# Reading the interface of a minibinder against an IrrE N-terminal-like domain

The surface covered by the binder had two parts: an N-terminal loop with exposed aromatic side chains, and neighbouring helices where a hydrophobic patch lay among charged and polar groups. It belonged to an IrrE N-terminal-like domain-containing protein from Alphaproteobacteria.

Target sequence: MFEPNWASPPGDTISRLAAAASVPIYELAARIGFEEDVFAGIMDGRVQICSEIAVALSSELGASSQFWTARYNQFVADKARISSSAPDQSLSTWGQTFPIRALRELGWLPKGSRGERLSDDVLRFFGCDSITNWNERYSSGIGQVAFRTSFAFESDEMATLAWLRVGEMQCENLSLARFSASNFKKRLPELKKLSALKRPELFFPKLQQACAENGVGLVSSKAPSGCRASGATWTNTKGNPIILLSFRYLSEDHFWFTFFHEAAHVVLHGTDHISVDGADPSPLGASVFEEEADAFAQNALVPSDLREEMLNGFPTRPFARKIARGAGVTPGIIVGQLQRAGVLQPQQLNDLKRRYKWEGSTTLPVLFQPRKYS

Starting binder, 64 residues: MKYYVKVTFKDKDGEKTEIFPVKDDDEAKELNDNLLVILAKLGIEHVVIDYLGDDDLDEELENQ

The predicted pose of the binder on its target:
């Protein structure tokens, strides 16, 4: 039986095609317009090549968008083949199964430990006293629901569990009112008005406070490399729903859609519902809950009658601004809705979107202000 | 003992399969990496790469 022990990430093909076209990788990243961390994730196969990314790669490097999605799927299959080996549950090796470099770069783990000391650091981070305790909390709990898979986690899933743990820790610092689903639902229409504020350091604390007044813990954290989640929803031990957002695509349209998508789980799907929502939910098949959450988010941002007008009009900049005024959101959010509906291509009208970047903080990004040419 | 890389791809005439002998893991990786670049440049829309041993190859040929 021949079973190779390697998996070639999409970046191997991207780099060779870019070199053949005499395009430096830094120039390719700039042309595509994805943030540096996202582009590195595409190269290393840590970020799924969804249709938006596939079209961008096709436009810059050639080949069809179908080739690029198939390229990613091959990598996932190869990685799954390699990871089917039984993991070591020894204290001396267990901590190494986590993406330690990524967690240390975010300051979530101390530097310098190895072996059993590394495993102890990881256990302490998760608030667990043993590998057995960790397996009970994560393998049979939130991890099983979040990934809908076996007890064995891949490095990407371990990164996602660490991200959820940071969100859990941040929620411990919040002062939350008693949860009321009906009061939170009634509050949501006014919350989209916060999208008018350009800067996350202005809108996010206000959004967080409004959620907390209705018993909902809203937190944000940069996702480590390997974590593909945009948002997550769960209920803490006090009965308060928690929403964790990653700013995965670092743009206003994705942030606000993801917020209302997670808020839909809170108001529609009950406090026992747990979800971890990726950047591209389409390849996993939609559940009824995910379809309801998408519809809720779409309707919250753009009411149904205005949505009909939006989807049937010719999508120019003045048109996007007109729809945005009617919906009470920014034009960038309307562009995002049109792109999700397939009316605009993913590369069209992106200059109308406010974008963000990570700078110093791992909790909240800042407004991205590209350098002006003179 | 021989190893093989099986490539299934789609061109204008439909889906096709080609099988390439390789001597070891390293040769399989190099072939895989080179094939993906070539297929991308030829505009092939769909590609699947599988790995076969001698027993797998015999079964594959019997099914043709």

All structures and outcomes here came from computation, not from measurements of binding.

In the starting model, the binder's first helix ran from target Phe2 and Trp6 past Arg16 to Leu17 and Phe67. Its third strand lay against target Phe67, Gln74 and Arg81. Each trial was made from the best design so far and compared with it.

## Trial 1: Y3V and L36E

Binder Tyr3, in a loop, rested against target Phe2, while Leu36, in the first helix, leaned on target Arg71. The predicted effect of Y3V with L36E was strongly negative, and the starting design was kept.

The variant could not be placed reliably. Glutamate might seem a natural partner for arginine, but partly burying its charge may have been costly, as may removing the tyrosine ring.

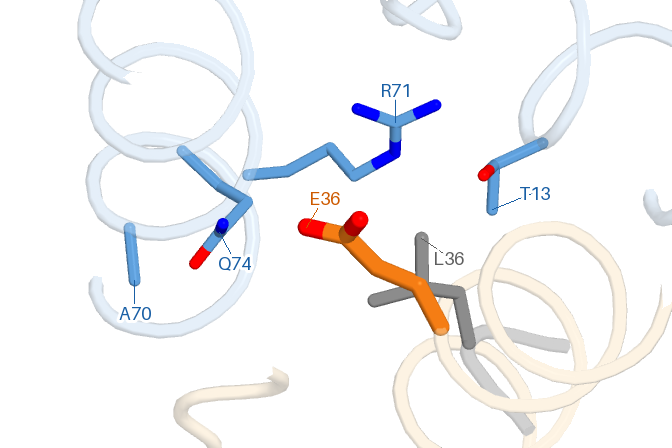
L36E laid onto the earlier pose near target Thr13, Arg71 and Gln74, with the old side chain gray, the new one orange and target residues blue. Throughout, dashed lines are the polar contacts of just the one model drawn; some don't hold up in repeat predictions, and the text doesn't count them.

## Trial 2: D25A and I49A

Alanine replaced binder Asp25, a helix residue that touched target Pro4 and hydrogen-bonded to Asn5 and Trp6, and binder Ile49, whose backbone bonded to target Gln74. The pair had a large negative predicted effect and was dropped.

No dependable binding arrangement emerged. Alanine can still form backbone bonds, so the lost side chains may have helped position these segments.

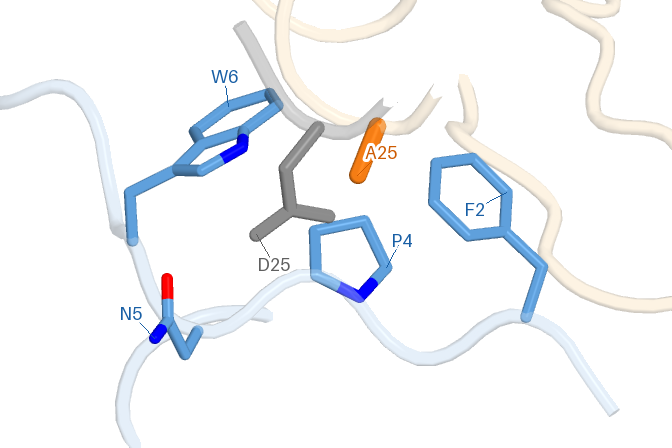
D25A on the earlier pose, beside target Phe2, Pro4, Asn5 and Trp6.

## Trial 3: N34D and A40W

On the binder helix, Asn34 hydrogen-bonded to target Arg16, and Ala40 nestled against target Leu17 and Phe67. With N34D and A40W, the predicted effect was again strongly negative.

The modelled complex was too uncertain to read. Tryptophan plausibly overfilled a space suited to a methyl group, although the new charge at position 34 could also have contributed.

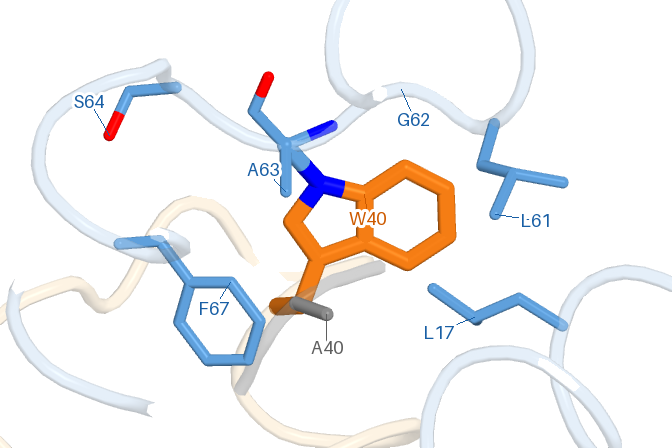
A40W among target Leu17, Leu61, Ala63 and Phe67.

## Trial 4: Y4H and D33Q

Binder Tyr4, in the first strand, only grazed target Phe2. Binder Asp33, in the helix, hydrogen-bonded to target Ser8 and formed a salt bridge with Arg16, close to the like charge of Asp12. Histidine and glutamine at these positions gave a negative predicted effect.

The variant's placement was unreliable. Giving up the salt bridge may have outweighed any relief from repulsion, or histidine may have unsettled the binder's strand.

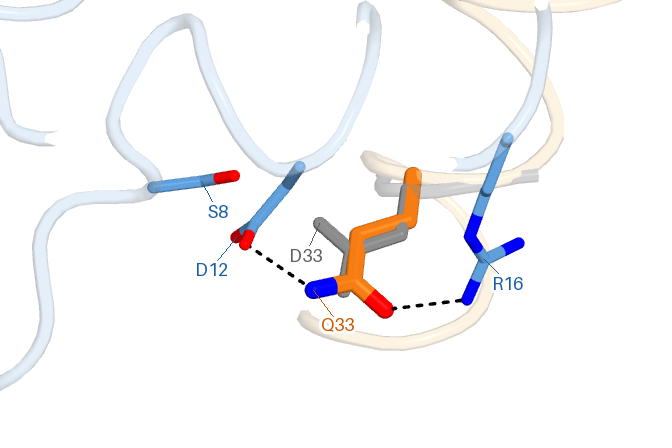
D33Q with target Ser8, Asp12 and Arg16.

## Trial 5: D25F and D33Q

D33Q, facing target Ser8 and Arg16, was now paired with D25F, at the aspartate that bonded to target Asn5 and Trp6. The predicted effect was negative here too.

No trustworthy contacts could be assigned. The recurrence of D33Q cast suspicion on glutamine, but it was never tested alone, and phenylalanine also removed a hydrogen-bonding side chain.

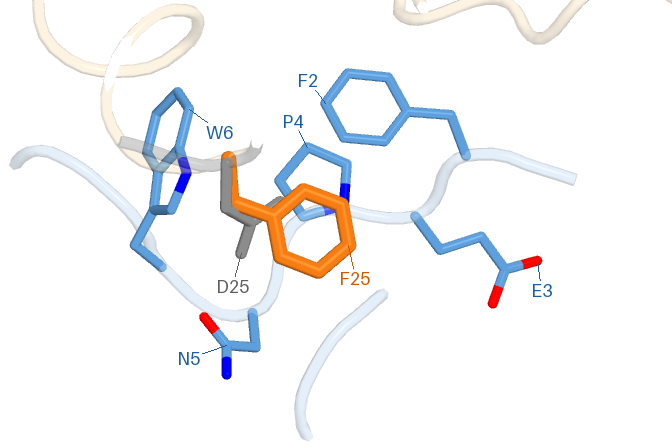
D25F on the earlier pose, along the target segment from Phe2 to Trp6.

## Trial 6: I44L and L52T

Both substitutions lay at the edge of the interface. Binder Ile44, in a loop, brushed target Ser64 and Phe67, and binder Leu52, in the third strand, just reached target Phe2. Their replacement had a negative predicted effect, leaving the starting design in place.

The model settled on no clear arrangement, and such faint original contacts did not explain the loss.

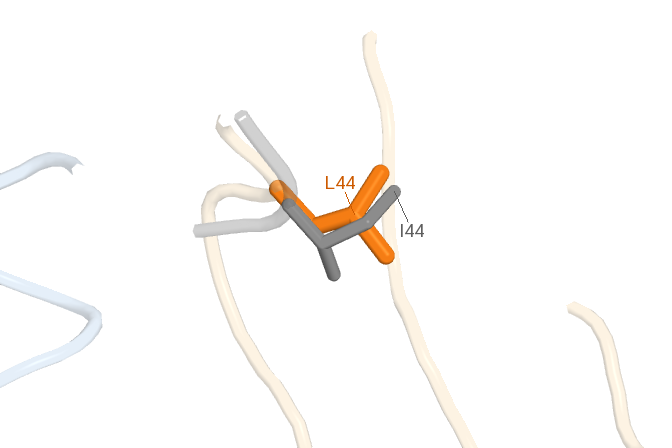
I44L on the earlier pose, with no target residue near enough to draw.

## Trial 7: Y3K and I44V

Lysine replaced binder Tyr3 against target Phe2, and valine replaced binder Ile44, which skimmed target Ser64 and Phe67. The predicted effect was strongly positive, and both substitutions were carried forward.

Binder Lys3 still touched target Phe2, and the backbone of Val44 hydrogen-bonded to target Ser64. Binder Met1 and Val22 gained contacts with target Met1 and Phe2, respectively, while binder Glu45 lost its backbone bond to target Phe67. Both ends of the interface seemed to have resettled, so neither substitution could take sole credit.

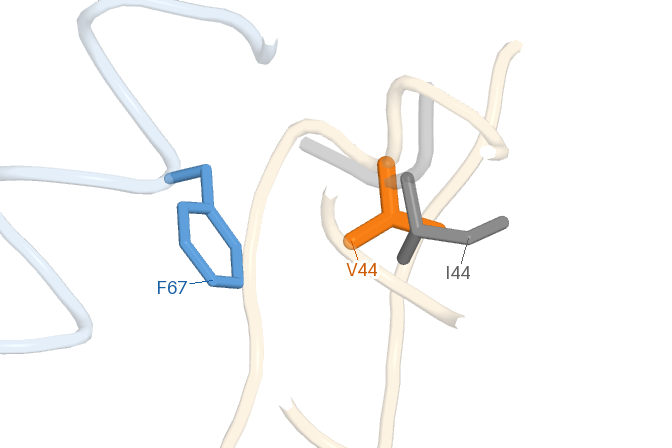
I44V next to target Phe67.

## Trial 8: D33T

Threonine replaced binder Asp33, which in the best design so far bonded to target Ser8 near the negative charge of Asp12. The predicted effect was neutral, and aspartate was retained.

Thr33 lay against target Arg16, with neither the repulsion nor the Ser8 bond. Binder Asp25 also lost its hydrogen bonds, and binder Lys29 its salt bridge to target Asp12. Gains and losses may have cancelled.

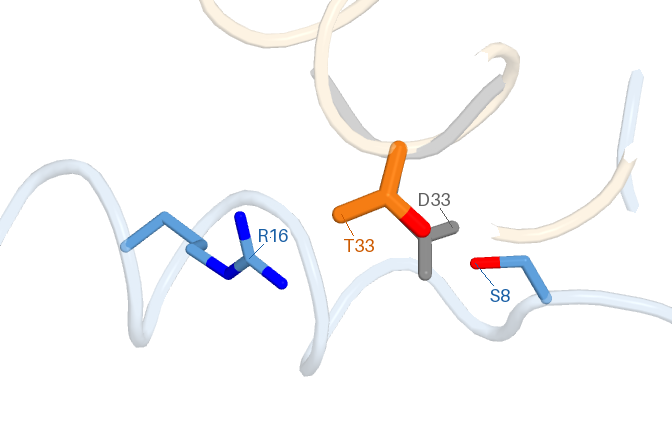
D33T near target Ser8 and Arg16, with the old binder laid onto the new pose.

## Trial 9: V44H

Binder Val44, whose backbone bonded to target Ser64, became histidine. This substitution was negative in its predicted effect, so valine stayed.

His44 made only glancing contact with target Ser64 and Phe67, much as isoleucine had. A compact side chain may let this loop approach closely enough for its backbone to bond.

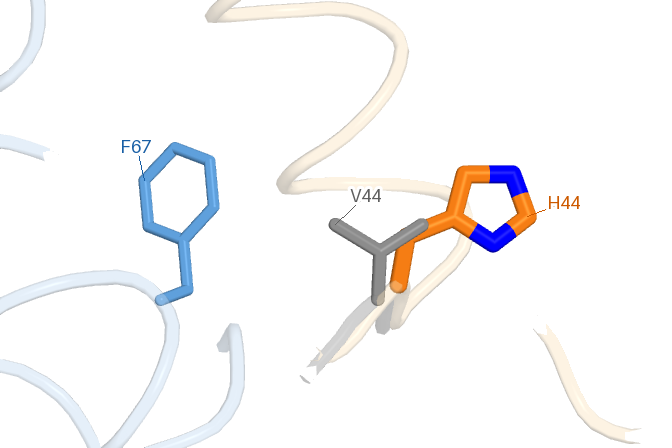
V44H beside target Phe67.

## Trial 10: L36F

Binder Leu36 sat against target Phe67 and Arg71. Changing it to phenylalanine had a positive predicted effect, and this variant became the best design so far.

Phe36 kept both contacts and also reached target Gln74. The broader ring probably filled the space more completely, and aromatic faces pair well with both other rings and arginine's flat, charged group.

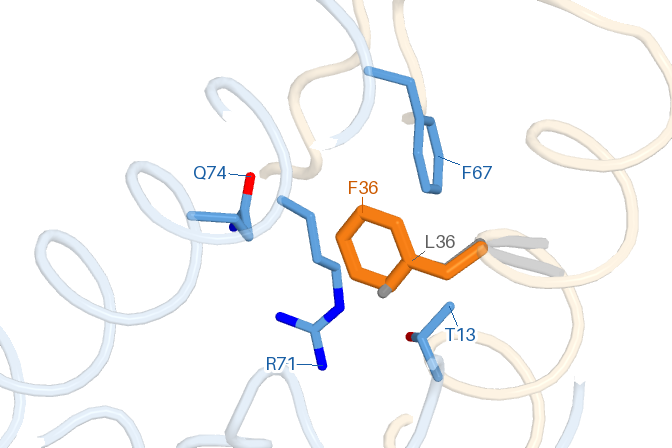
L36F amid target Thr13, Phe67, Arg71 and Gln74.

## Trial 11: K3R and F36L

Arginine replaced binder Lys3 at target Phe2, while binder Phe36, touching target Phe67, Arg71 and Gln74, reverted to leucine. The predicted effect came out negative, and neither change was kept.

Arg3 preserved the Phe2 contact, but Leu36 held only target Arg71. Given the previous trial, losing the ring was the likelier cause.

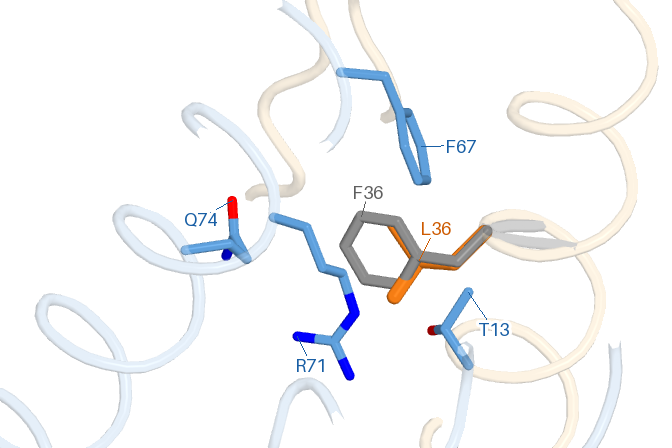
F36L with target Thr13, Phe67, Arg71 and Gln74.

## Trial 12: V37M and A40L

Two binder helix residues were enlarged: Val37, against target Arg16, and Ala40, against target Leu17 and Phe67. A negative predicted effect followed, so the smaller residues remained.

Met37 added target Leu17, and Leu40 added target Ala63 and Trp68. Binder Asp25 and Ile49 also gained contacts, while binder Lys41 lost target Leu17. The extra bulk may have shifted the helix, suggesting that more contacts need not mean a better fit.

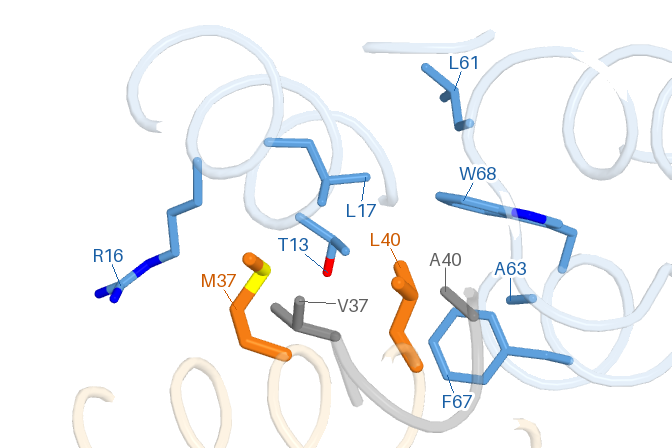
V37M and A40L near target Arg16, Leu17, Ala63, Phe67 and Trp68.

## Trial 13: D25I and D33S

Binder Asp25 bonded to target Asn5 and Trp6, and binder Asp33 lay among target Ser8, Asp12 and Arg16. Substituting isoleucine and serine left the prediction essentially unchanged, and both aspartates stayed.

Ile25 lost the Asn5 bond but kept the backbone bond to Trp6 and touched target Phe2. Ser33 hydrogen-bonded to target Asp12 instead of Ser8, while binder Lys29 lost its salt bridge. This looked like an even exchange.

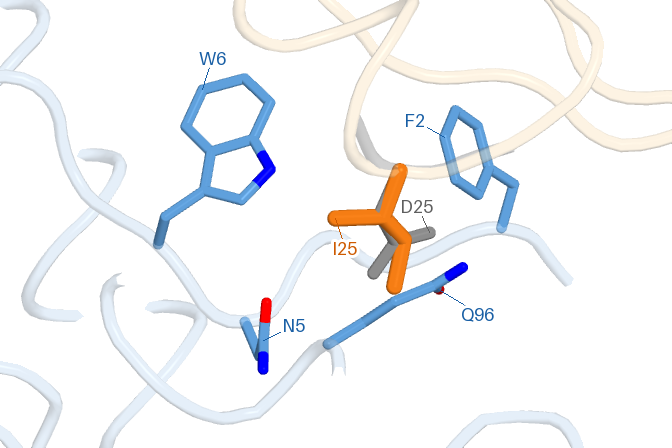
D25I near target Phe2, Asn5 and Trp6, with the old binder laid onto the new pose.

## Trial 14: V48A and I49R

In the binder's third strand, Val48 scarcely met target Gln74, while Ile49 bonded to it through the backbone. For V48A with I49R, the predicted effect was strongly negative, and the pair was discarded.

Arg49 kept that bond and added a salt bridge to target Asp78, so the contacts did not explain the result. Removing two β-branched hydrophobic residues may have weakened the strand itself.

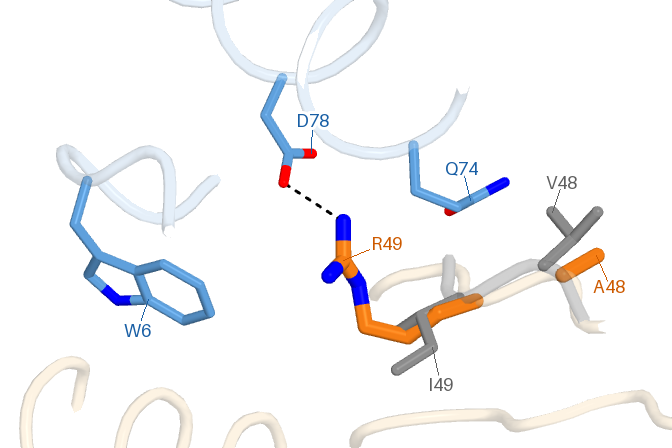
V48A and I49R with target Trp6, Gln74 and Asp78.

## Trial 15: M1I and Y51S

Binder Met1 touched target Met1 and Phe2. Binder Tyr51, in the third strand, spanned target Phe2, Pro4, Trp6 and Arg81 and hydrogen-bonded to Asp78. Together, M1I and Y51S had a negative predicted effect and were not adopted.

Ile1 made no lasting contact. Ser51 still touched target Phe2 and Pro4 and bonded to the Phe2 backbone, but no longer reached Trp6, Asp78 or Arg81. Lost coverage at either position could have accounted for the decline.

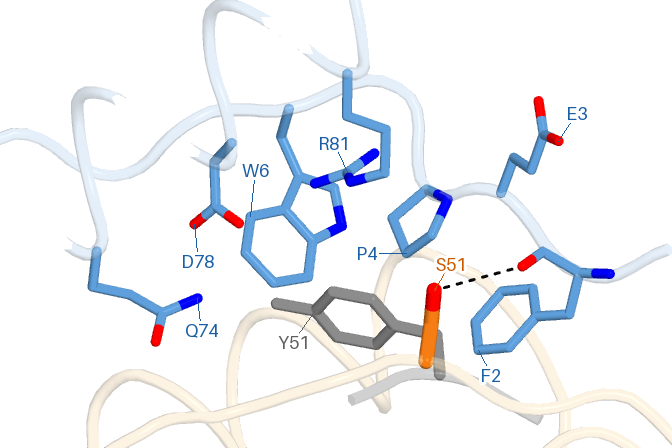
Y51S surrounded by target Phe2, Pro4, Trp6, Asp78 and Arg81.

## The final design: Y3K, L36F and I44V

The best design overall came from trial 10. Relative to the start, its substitutions had a strongly positive predicted effect, and its interface was modelled with confidence.

Final sequence: MKKYVKVTFKDKDGEKTEIFPVKDDDEAKELNDNLFVILAKLGVEHVVIDYLGDDDLDEELENQ

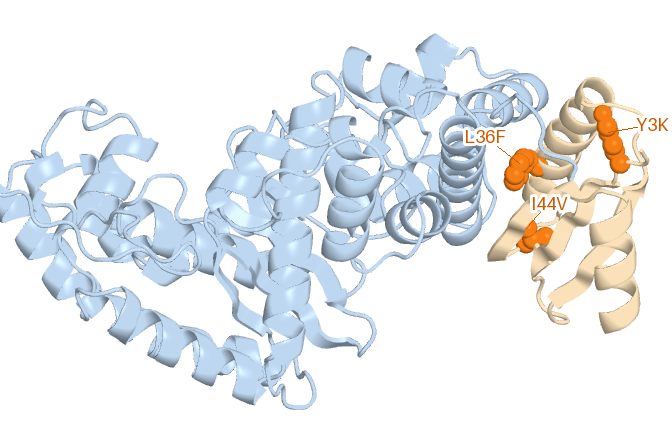
The final complex, with the target pale blue, the binder pale orange, and Y3K, L36F and I44V as orange spheres.

## What this target wanted from a binder

The predictions favored covering both aromatic regions of the target. Around target Phe2 and Trp6, that meant a broad tyrosine at binder position 51, supported by binder Met1, Lys3, Val22, Ala28, Lys29 and Asn32. Around target Leu17 and Phe67, it meant an aromatic ring at binder position 36 and compact hydrophobic side chains at 37, 40 and 44. Backbone bonds from binder Val44 and Ile49 to target Ser64 and Gln74 completed the fit.

Binder positions 25 and 33 allowed some variety: threonine was tolerated at 33, as was serine together with Ile25. The predictions disfavored histidine at 44. On the less certain evidence of paired substitutions, they also argued against bulk at 40, a negative charge at 36, glutamine at 33, a small residue at 51, and trading the strand's branched hydrophobic residues for a salt bridge.